The target is a DUF2513 domain-containing protein from Rhodobacterales.

Target sequence (its residues carry no prefix): MKRSLDLIREILIAIEDYEPERISSLQTLSPKDFSGTEAENYHHIKMLRDAGLIDLAGQPLLSGDFPISGMTMSGHDFLDAIRDQGVWDKTKNRLSKAGGWTLDLVLAVAKEELKRRLGLGLQDL

Starting antibody Fv (H: for heavy, L: for light, each numbered sequentially): VH: QVQLVQSGAEVKKPGASVKVSCKASGYILDLHSSHWVRQAPGQGLEWMGRIFPAVGIAKYAPRLQDRVTMTRDTSTSTVYMELSSLRSEDTAVYYCARNIPEGAMYYWGQGTTVTVSS VL: DVVMTQSPLSLPVTLGQPASISCKSSQSVANPMGGDELHWFQQRPGQSPRRLIYKVSNRSSGVPDRFSGSGSGTDFTLKISRVEAEDVGVYYCMQDRYDPETFGQGTRLEIK

Modelled complex:
């Protein structure tokens, strides 16, 4: 199953505003709700769990939905690096030239692009 | 406890547009897809599409995809369905319905009657 | 599109007697990841639809145990073991395995 950078970002954005601690109720992600095929979405949710960016609260429900515990601290740091659309577009462009990626590489490239934006902003003062 | 409250009845002329709202109470709507389903007088249920409010992804029934738009406002827990180029055949009750973790379309709005007449 | 065909379309039933509604899909609604994606809805006169059964045989919260669902693949059945007056209405099967999601034509249940 090919990995999609945009699916990773979609899933993290969806979880970011989820506050399970406040309500104490089980919330879920549906593999039907994201831009990929159901199978692609399913496997990307599992990949993010395995990479330690999100926590799942158990096995999928009968609906096929994944119960979520929330986003990990690593997940928040990852999303913060890629949240800006300009940073994200440049990060994807650089990764396409590399011919492959890992989540660690994505994060490293995104952080570098964020630093360049801050430097450009400072130079313009 | 979740309630879905829809906007009031509409009377429209052919060629106009209508925008129906569906406001959820008692939870954050963003992580569960909302559906729009319509029912013409004396007829069955027709699925129009769904929207996933957390990221704004919508999927439409192919017969309607050139005339229907679904949007959301996460700050008010509200989803919208807009149907353009109205015809008399679009006269129906329009329902919103919402998924829960245990599956599709558990909560339903009260329905919004849209009447298209010249 | 997956066509959902219900039979009968009209179902007069004597109070206290069983009722059975058939739903046939034009193609399998089985999902390898989660089973068959077939659901049942009830619409009482003048009301919004209500989900009765999800994923073939699972009753939604608050649905009486006189309602049961069965079937697999393309052939599904909703049963009411003892019809009560409050069961009057139209019953729809629905699949969400494939887009567009589709409903059956409905079965109108009436008391004789």
């Amino acid at each position: 199953m090919k990995r999609s950078l945009d699916l990773i970002r979609e899933i993290l954005i969806a979880i970011e505003d989820y506050e399970p601690e406040r309500i104490s109720s089980l919330q879920t992600l549906s593999p039907k709700d994201f831009s990929g095929t159901e199978a692609e979405n399913y496997h990307h949710i599992k990949m993010l769990r395995d990479a330690g960016l999100i926590d799942l609260a158990g096995q999928p429900l009968l609906s096929g939905d994944f119960p979520i515990s929330g986003m990990t601290m690593s997940g928040h740091d990852f999303l913060d690096a890629i949240r800006d659309q300009g940073v994200w577009d440049k990060t994807k462009n650089r990764l396409s030239k590399a011919g492959g990626w890992t989540l660690d590489l994505v994060l490293a490239v995104a952080k570098e692009e964020l630093k360049r934006r801050l430097g450009l902003g400072l130079q313009d003062l | 406890q979740v309630q879905l409250v829809q906007s009031g009845a509409e009377v429209k002329k052919p060629g106009a547009s209508v925008k129906v709202s569906c406001k959820a109470s008692g939870y954050i709507l963003d992580l569960h897809s909302s559906h729009w389903v319509r029912q013409a007088p004396g007829q069955g249920l027709e699925w129009m599409g769904r929207i996933f409010p957390a990221v704004g992804i919508a999927k439409y029934a192919p017969r309607l995809q050139d005339r229907v738009t679904m949007t959301r406002d996460t700050s008010t827990s509200t989803v919208y369905m807009e149907l353009s180029s109205l015809r008399s055949e679009d006269t129906a009750v329009y329902y919103c319905a919402r998924n829960i973790p245990e599956g599709a379309m558990y909560y339903w709005g009260q329905g919004t009657t849209v009447t298209v007449s010249s | 599109d997956v066509v959902m065909t219900q039979s009968p379309l009209s179902l007069p039933v004597t109070l206290g007697q069983p009722a059975s509604i058939s739903c046939k899909s034009s193609q399998s609604v089985a999902n390898p990841m989660g089973g068959d994606e077939l659901h049942w809805f009830q619409q009482r006169p003048g009301q919004s639809p209500r989900r009765l059964i999800y994923k073939v045989s699972n009753r939604s919260s608050g649905v009486p145990d006189r309602f049961s669902g069965s079937g697999s693949g393309t052939d599904f059945t909703l049963k009411i073991s003892r019809v009560e007056a409050e069961d009057v209405g139209v019953y729809y099967c629905m699949q969400d395995r494939y887009d567009p999601e589709t409903f059956g034509q409905g079965t109108r249940l009436e008391i004789k």

Every structure and binding effect described here is a computational prediction, not a measurement.

With L:glutamate 37 changed to phenylalanine, binding is expected to fall sharply relative to the starting design. In CDR-L1, the glutamate forms a salt bridge with target Lys32, although it also sits near the like-charged Glu38. Phenylalanine removes both the attraction and the repulsion. The candidate has no reliably modelled pose, so the cause of the drop is uncertain.

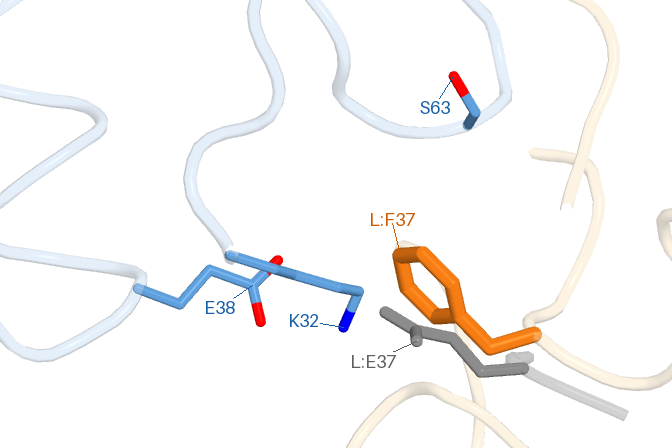
L:glutamate 37 to phenylalanine, with the old side chain gray, the new one orange, and target Lys32, Glu38 and Ser63 blue. Each close-up shows one of several predicted models, with close polar atoms joined by dashes; the description keeps to bonds found in a majority of the models.

L:glutamate 37 to leucine, versus the starting design, is predicted to be much weaker. Again the complex cannot be placed with confidence. Two differently shaped hydrophobic residues fare alike, which suggests that the starting interface leans on the salt bridge to Lys32.

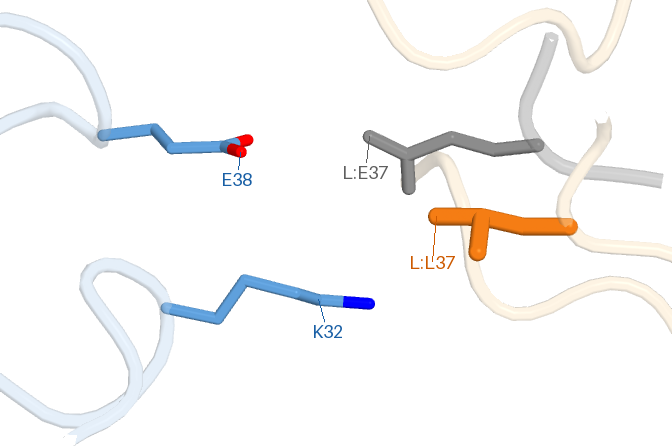
L:glutamate 37 to leucine, beside target Lys32 and Glu38.

L:glycine 35 to methionine gives a better predicted binder and becomes the current lead. The glycine makes no lasting contact, whereas methionine reaches from CDR-L1 to target Leu62, and covering that hydrophobic side chain plausibly explains the gain. Elsewhere, H:His32 gains a hydrogen bond to Gln27, H:Lys59 gains one to the Lys32 backbone, and H:Pro101 shifts from Thr28 to Gln27. L:Asn31 and L:Met33 let go of Glu38.

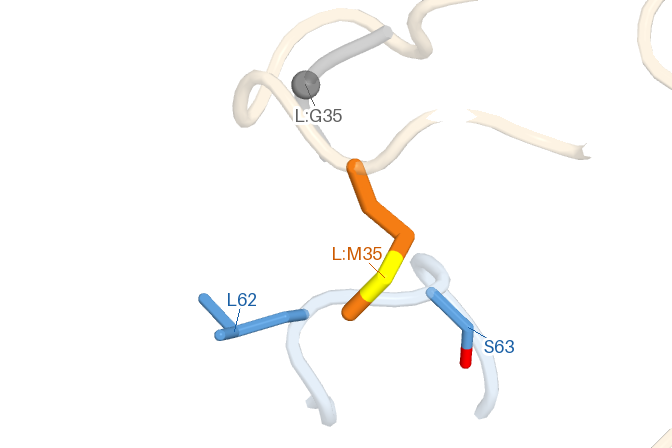
L:glycine 35 to methionine, with target Leu62 and Ser63.

The H:histidine 32 to glutamine form is predicted to perform better than the current lead, and replaces it. In CDR-H1, histidine hydrogen-bonds to target Gln27. Glutamine keeps that bond and adds bonds to Thr28, including its backbone, while H:Pro101 regains contact with Thr28. The flexible amide probably suits this polar loop better than a rigid ring does.

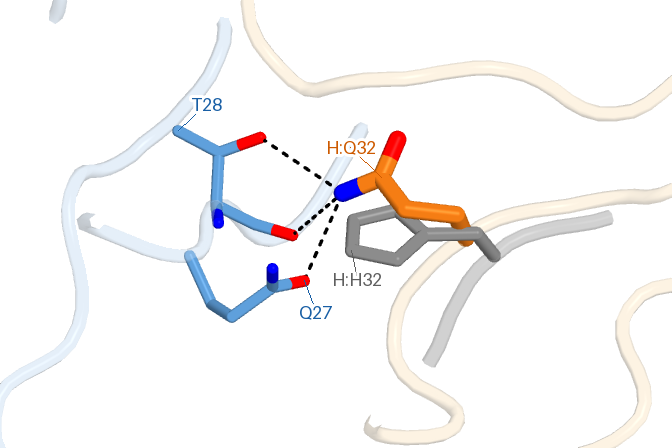
H:histidine 32 to glutamine, with target Gln27 and Thr28.

Once H:tyrosine 27 to lysine, H:leucine 29 to threonine and H:aspartate 30 to asparagine are made together, binding is expected to increase, and all three carry forward. H:Lys27 gives up the tyrosine's hydrogen bond to target Arg22 and most of its packing against Arg22 and Ile23. H:Thr29, like the leucine, only grazes the target. H:Asn30 packs against and hydrogen-bonds to Asp17, where the aspartate had no steady contact.

Nearby, the H:Ile28 backbone bonds to Arg22 and H:Leu31 settles onto Ala14 and Asp17, although H:Gln32 loses its bonds to Gln27 and the Thr28 backbone, and H:Val55 leaves Ile13. A neutral amide facing the acidic Asp17 is an appealing explanation, but no substitution here is tested alone.

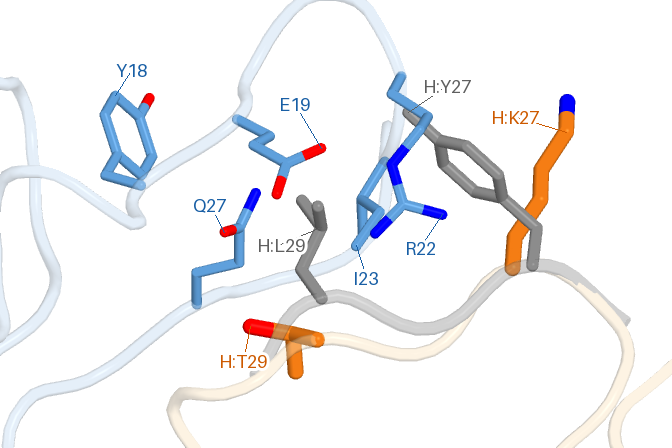
H:tyrosine 27 to lysine and H:leucine 29 to threonine, with target Tyr18, Glu19, Arg22, Ile23 and Gln27.

A candidate combining H:arginine 50 to tyrosine, H:phenylalanine 52 to valine and H:proline 101 to leucine is predicted to be far weaker than the current lead. In the lead, H:Arg50 bonds to the target's Lys32 backbone, H:Phe52 lies against Ala14, Asp33 and Phe34, and H:Pro101 touches Leu26. Shrinking the aromatic could leave a cavity, but with three changes and no trustworthy pose, the blame cannot be assigned.

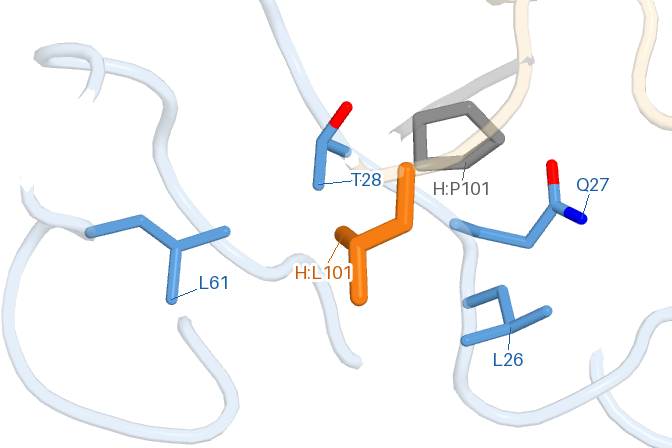
H:proline 101 to leucine, with target Leu26, Gln27, Thr28 and Leu61.

L:aspartate 96 to isoleucine brings no real change in predicted binding, so the lead stays. This CDR-L3 residue bonds to target Lys32 through its own backbone, and isoleucine does the same, which probably explains the tolerance.

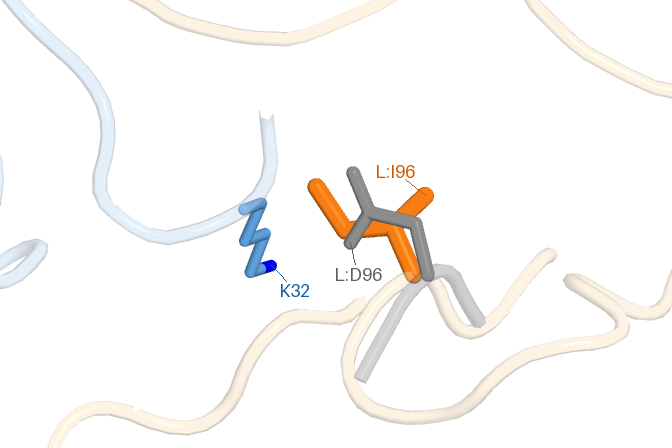
L:aspartate 96 to isoleucine, beside target Lys32.

The form carrying H:lysine 27 to tyrosine, H:asparagine 99 to aspartate and L:methionine 33 to phenylalanine is modelled to bind worse than the current lead. The restored tyrosine bonds to target Glu19 and rests on Arg22 and Ile23, the phenylalanine adds Gly64 to its neighbours, and H:99 makes no steady contact as either residue. Meanwhile, the hydrogen bonds from H:Ile28 to Arg22 and from H:Asn30 to Asp17 disappear. Those losses, or the new charge in CDR-H3, may outweigh the extra packing.

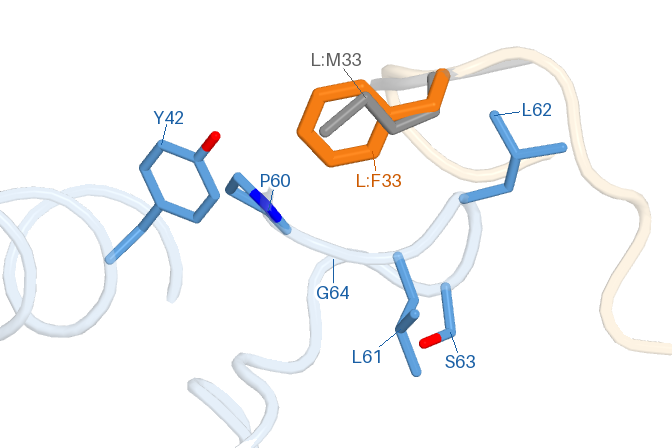
L:methionine 33 to phenylalanine, with target Tyr42 and Pro60 through Gly64.

With L:glutamate 37 changed to tryptophan, binding is expected to stay level with the current lead, which is kept. The salt bridge gives way to packing against target Lys32 and Ser63, and L:Met35 also reaches Ser63, though H:Arg50 now sits near the like-charged Lys32. So an acid is not indispensable here. The broad indole may compensate where phenylalanine and leucine cannot, or this improved background may simply tolerate the loss better.

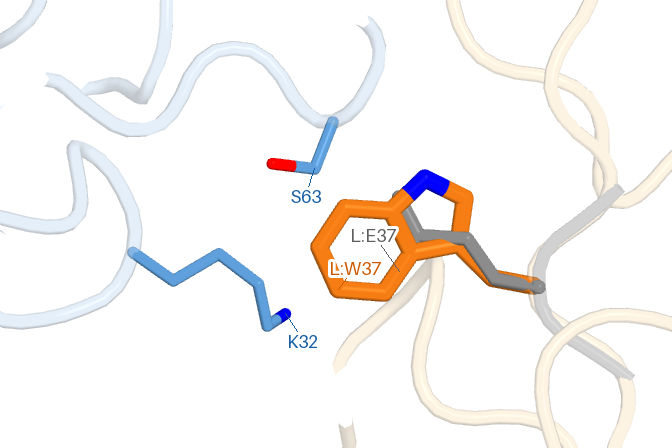
L:glutamate 37 to tryptophan, with target Lys32 and Ser63.

L:methionine 33 to phenylalanine alone, versus the current lead, is predicted to be equivalent and is not kept. Both side chains cover target Tyr42 and Leu62. The ring adds Gly64, and L:Asp96 gains a salt bridge to Lys32, without evident benefit. This hints that the earlier decline with L:Phe33 involves the accompanying heavy-chain substitutions.

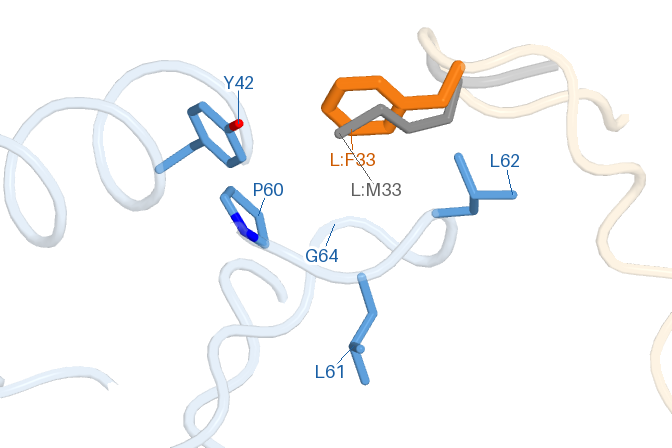
L:methionine 33 to phenylalanine, with target Tyr42, Pro60, Leu61, Leu62 and Gly64.

L:aspartate 96 to glycine leaves predicted binding essentially unchanged, and the aspartate stays. The backbone bond to target Lys32 survives even without a side chain. Together with the isoleucine candidate, this suggests that the main chain does the work here.

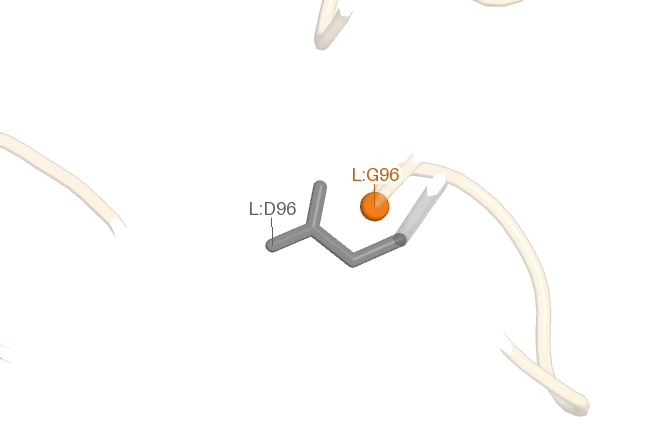
L:aspartate 96 to glycine, with no target residue near enough to be drawn.

The H:proline 101 to isoleucine form is computed to perform on a par with the current lead and is not adopted. From CDR-H3, proline touches target Leu26, while isoleucine also reaches Thr28 and Leu61. However, H:Gln32 loses its hydrogen bond to Thr28, so the gain and loss may cancel.

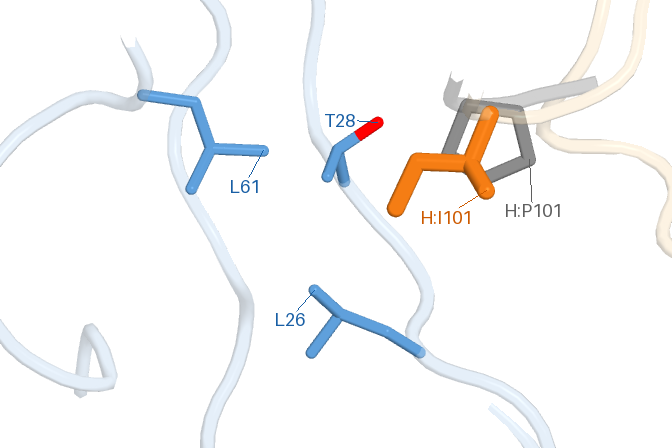
H:proline 101 to isoleucine, with target Leu26, Thr28 and Leu61.

Once H:isoleucine 57 to arginine, H:proline 101 to histidine and L:asparagine 31 to serine are combined, binding is expected to drop far below that of the current lead. The arginine stays against target Phe34 and Ser35 but loses Glu10, despite its complementary charge. Histidine bonds to the Leu26 backbone and contacts Leu26 and Thr28. The shorter serine merely brushes Leu62 and Ser63, whose backbone the asparagine hydrogen-bonds to.

Contacts from H:Ile28 to Arg22, H:Leu31 to Asp17 and H:Arg50 to Lys32 also vanish. The damage spans several loops and cannot be pinned on one substitution.

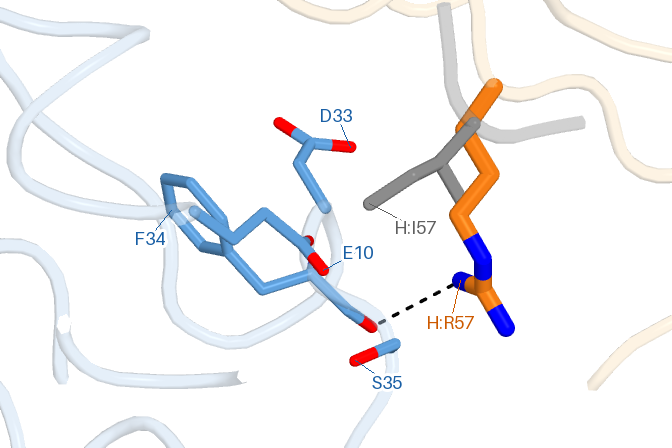
H:isoleucine 57 to arginine, with target Glu10, Asp33, Phe34 and Ser35.

H:leucine 31 to isoleucine, versus the current lead, is predicted to be weaker. Leucine spans target Ala14, Asp17 and Tyr18, whereas isoleucine keeps only Ala14. H:Ile28 loses Arg22 and H:Ala54 loses Asp17, and gains elsewhere, including a salt bridge from H:Arg50 to Asp33, do not make up the difference. As the two residues are isomers, shape is the likely cause: branching next to the backbone seems to fit this helix end poorly.

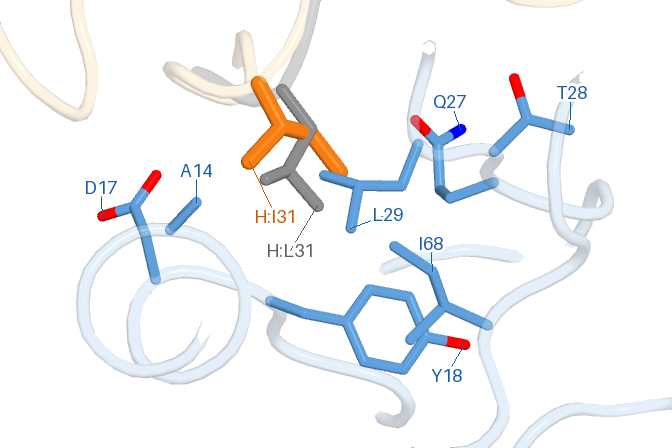
H:leucine 31 to isoleucine, with target residues including Ala14, Asp17 and Tyr18.

H:glycine 26 to leucine, L:methionine 33 to proline and L:arginine 97 to asparagine together give a much worse predicted binder. In the lead, H:Gly26 skims target Arg22, L:Met33 covers Tyr42 and Leu62, and L:Arg97 pairs with Glu38 while lying near Lys32. Proline could distort CDR-L1 and asparagine cannot form the salt bridge, but no dependable pose emerges to support either explanation.

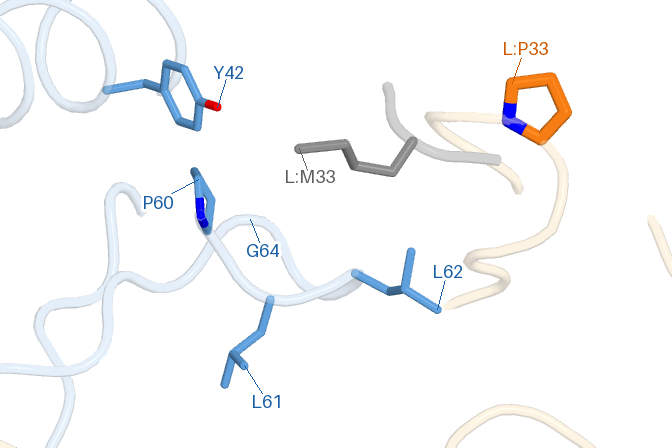
L:methionine 33 to proline, laid onto the earlier design's pose, with target Tyr42, Pro60, Leu61, Leu62 and Gly64.

The best design overall carries L:glycine 35 to methionine, H:histidine 32 to glutamine, H:tyrosine 27 to lysine, H:leucine 29 to threonine and H:aspartate 30 to asparagine. It is predicted to bind far better than the start, with a confidently modelled interface.

Final sequence: VH: QVQLVQSGAEVKKPGASVKVSCKASGKITNLQSSHWVRQAPGQGLEWMGRIFPAVGIAKYAPRLQDRVTMTRDTSTSTVYMELSSLRSEDTAVYYCARNIPEGAMYYWGQGTTVTVSS VL: DVVMTQSPLSLPVTLGQPASISCKSSQSVANPMGMDELHWFQQRPGQSPRRLIYKVSNRSSGVPDRFSGSGSGTDFTLKISRVEAEDVGVYYCMQDRYDPETFGQGTRLEIK

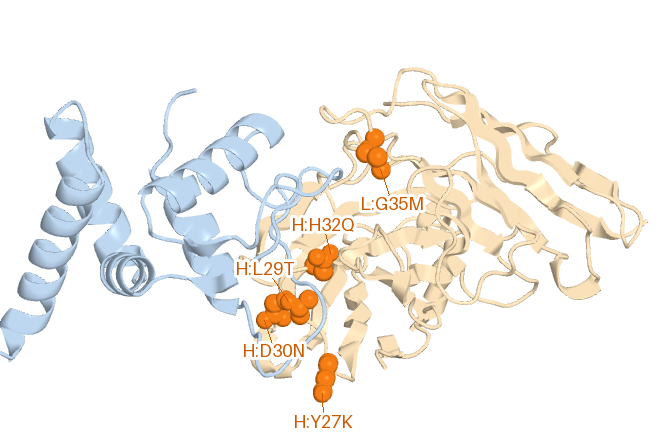
The final complex, with the target pale blue, the binder pale orange and side chains that differ from the start as orange spheres.

Against this target, the predictions favor well-fitted hydrophobic side chains along the helix bearing Glu10, Ala14 and Asp17 and against nearby Tyr18 and Phe34: H:Leu31, H:Phe52, H:Ala54, H:Val55 and H:Ile57. Around these they favor neutral hydrogen-bonding residues, with H:Asn30 facing Asp17, H:Gln32 facing Thr28 and H:Ser33 facing Asp33. On the light chain, they favor nonpolar cover for Leu62 from L:Met35 and from methionine or phenylalanine at L:33, with L:Asn31 holding that loop's backbone. L:Glu37 and L:Arg97 complement the charges of Lys32 and Glu38.

Predicted binding tolerates isoleucine or glycine at L:96, isoleucine at H:101 and, in the improved background, tryptophan at L:37, so extra contacts alone promise no gain. The predictions argue against isoleucine at H:31 and, at least in the starting background, phenylalanine or leucine at L:37. They also disfavor replacing several contacting residues at once among H:Arg50, H:Phe52, H:Ile57, H:Pro101, L:Asn31, L:Met33 and L:Arg97, though each one's share of those losses remains unresolved.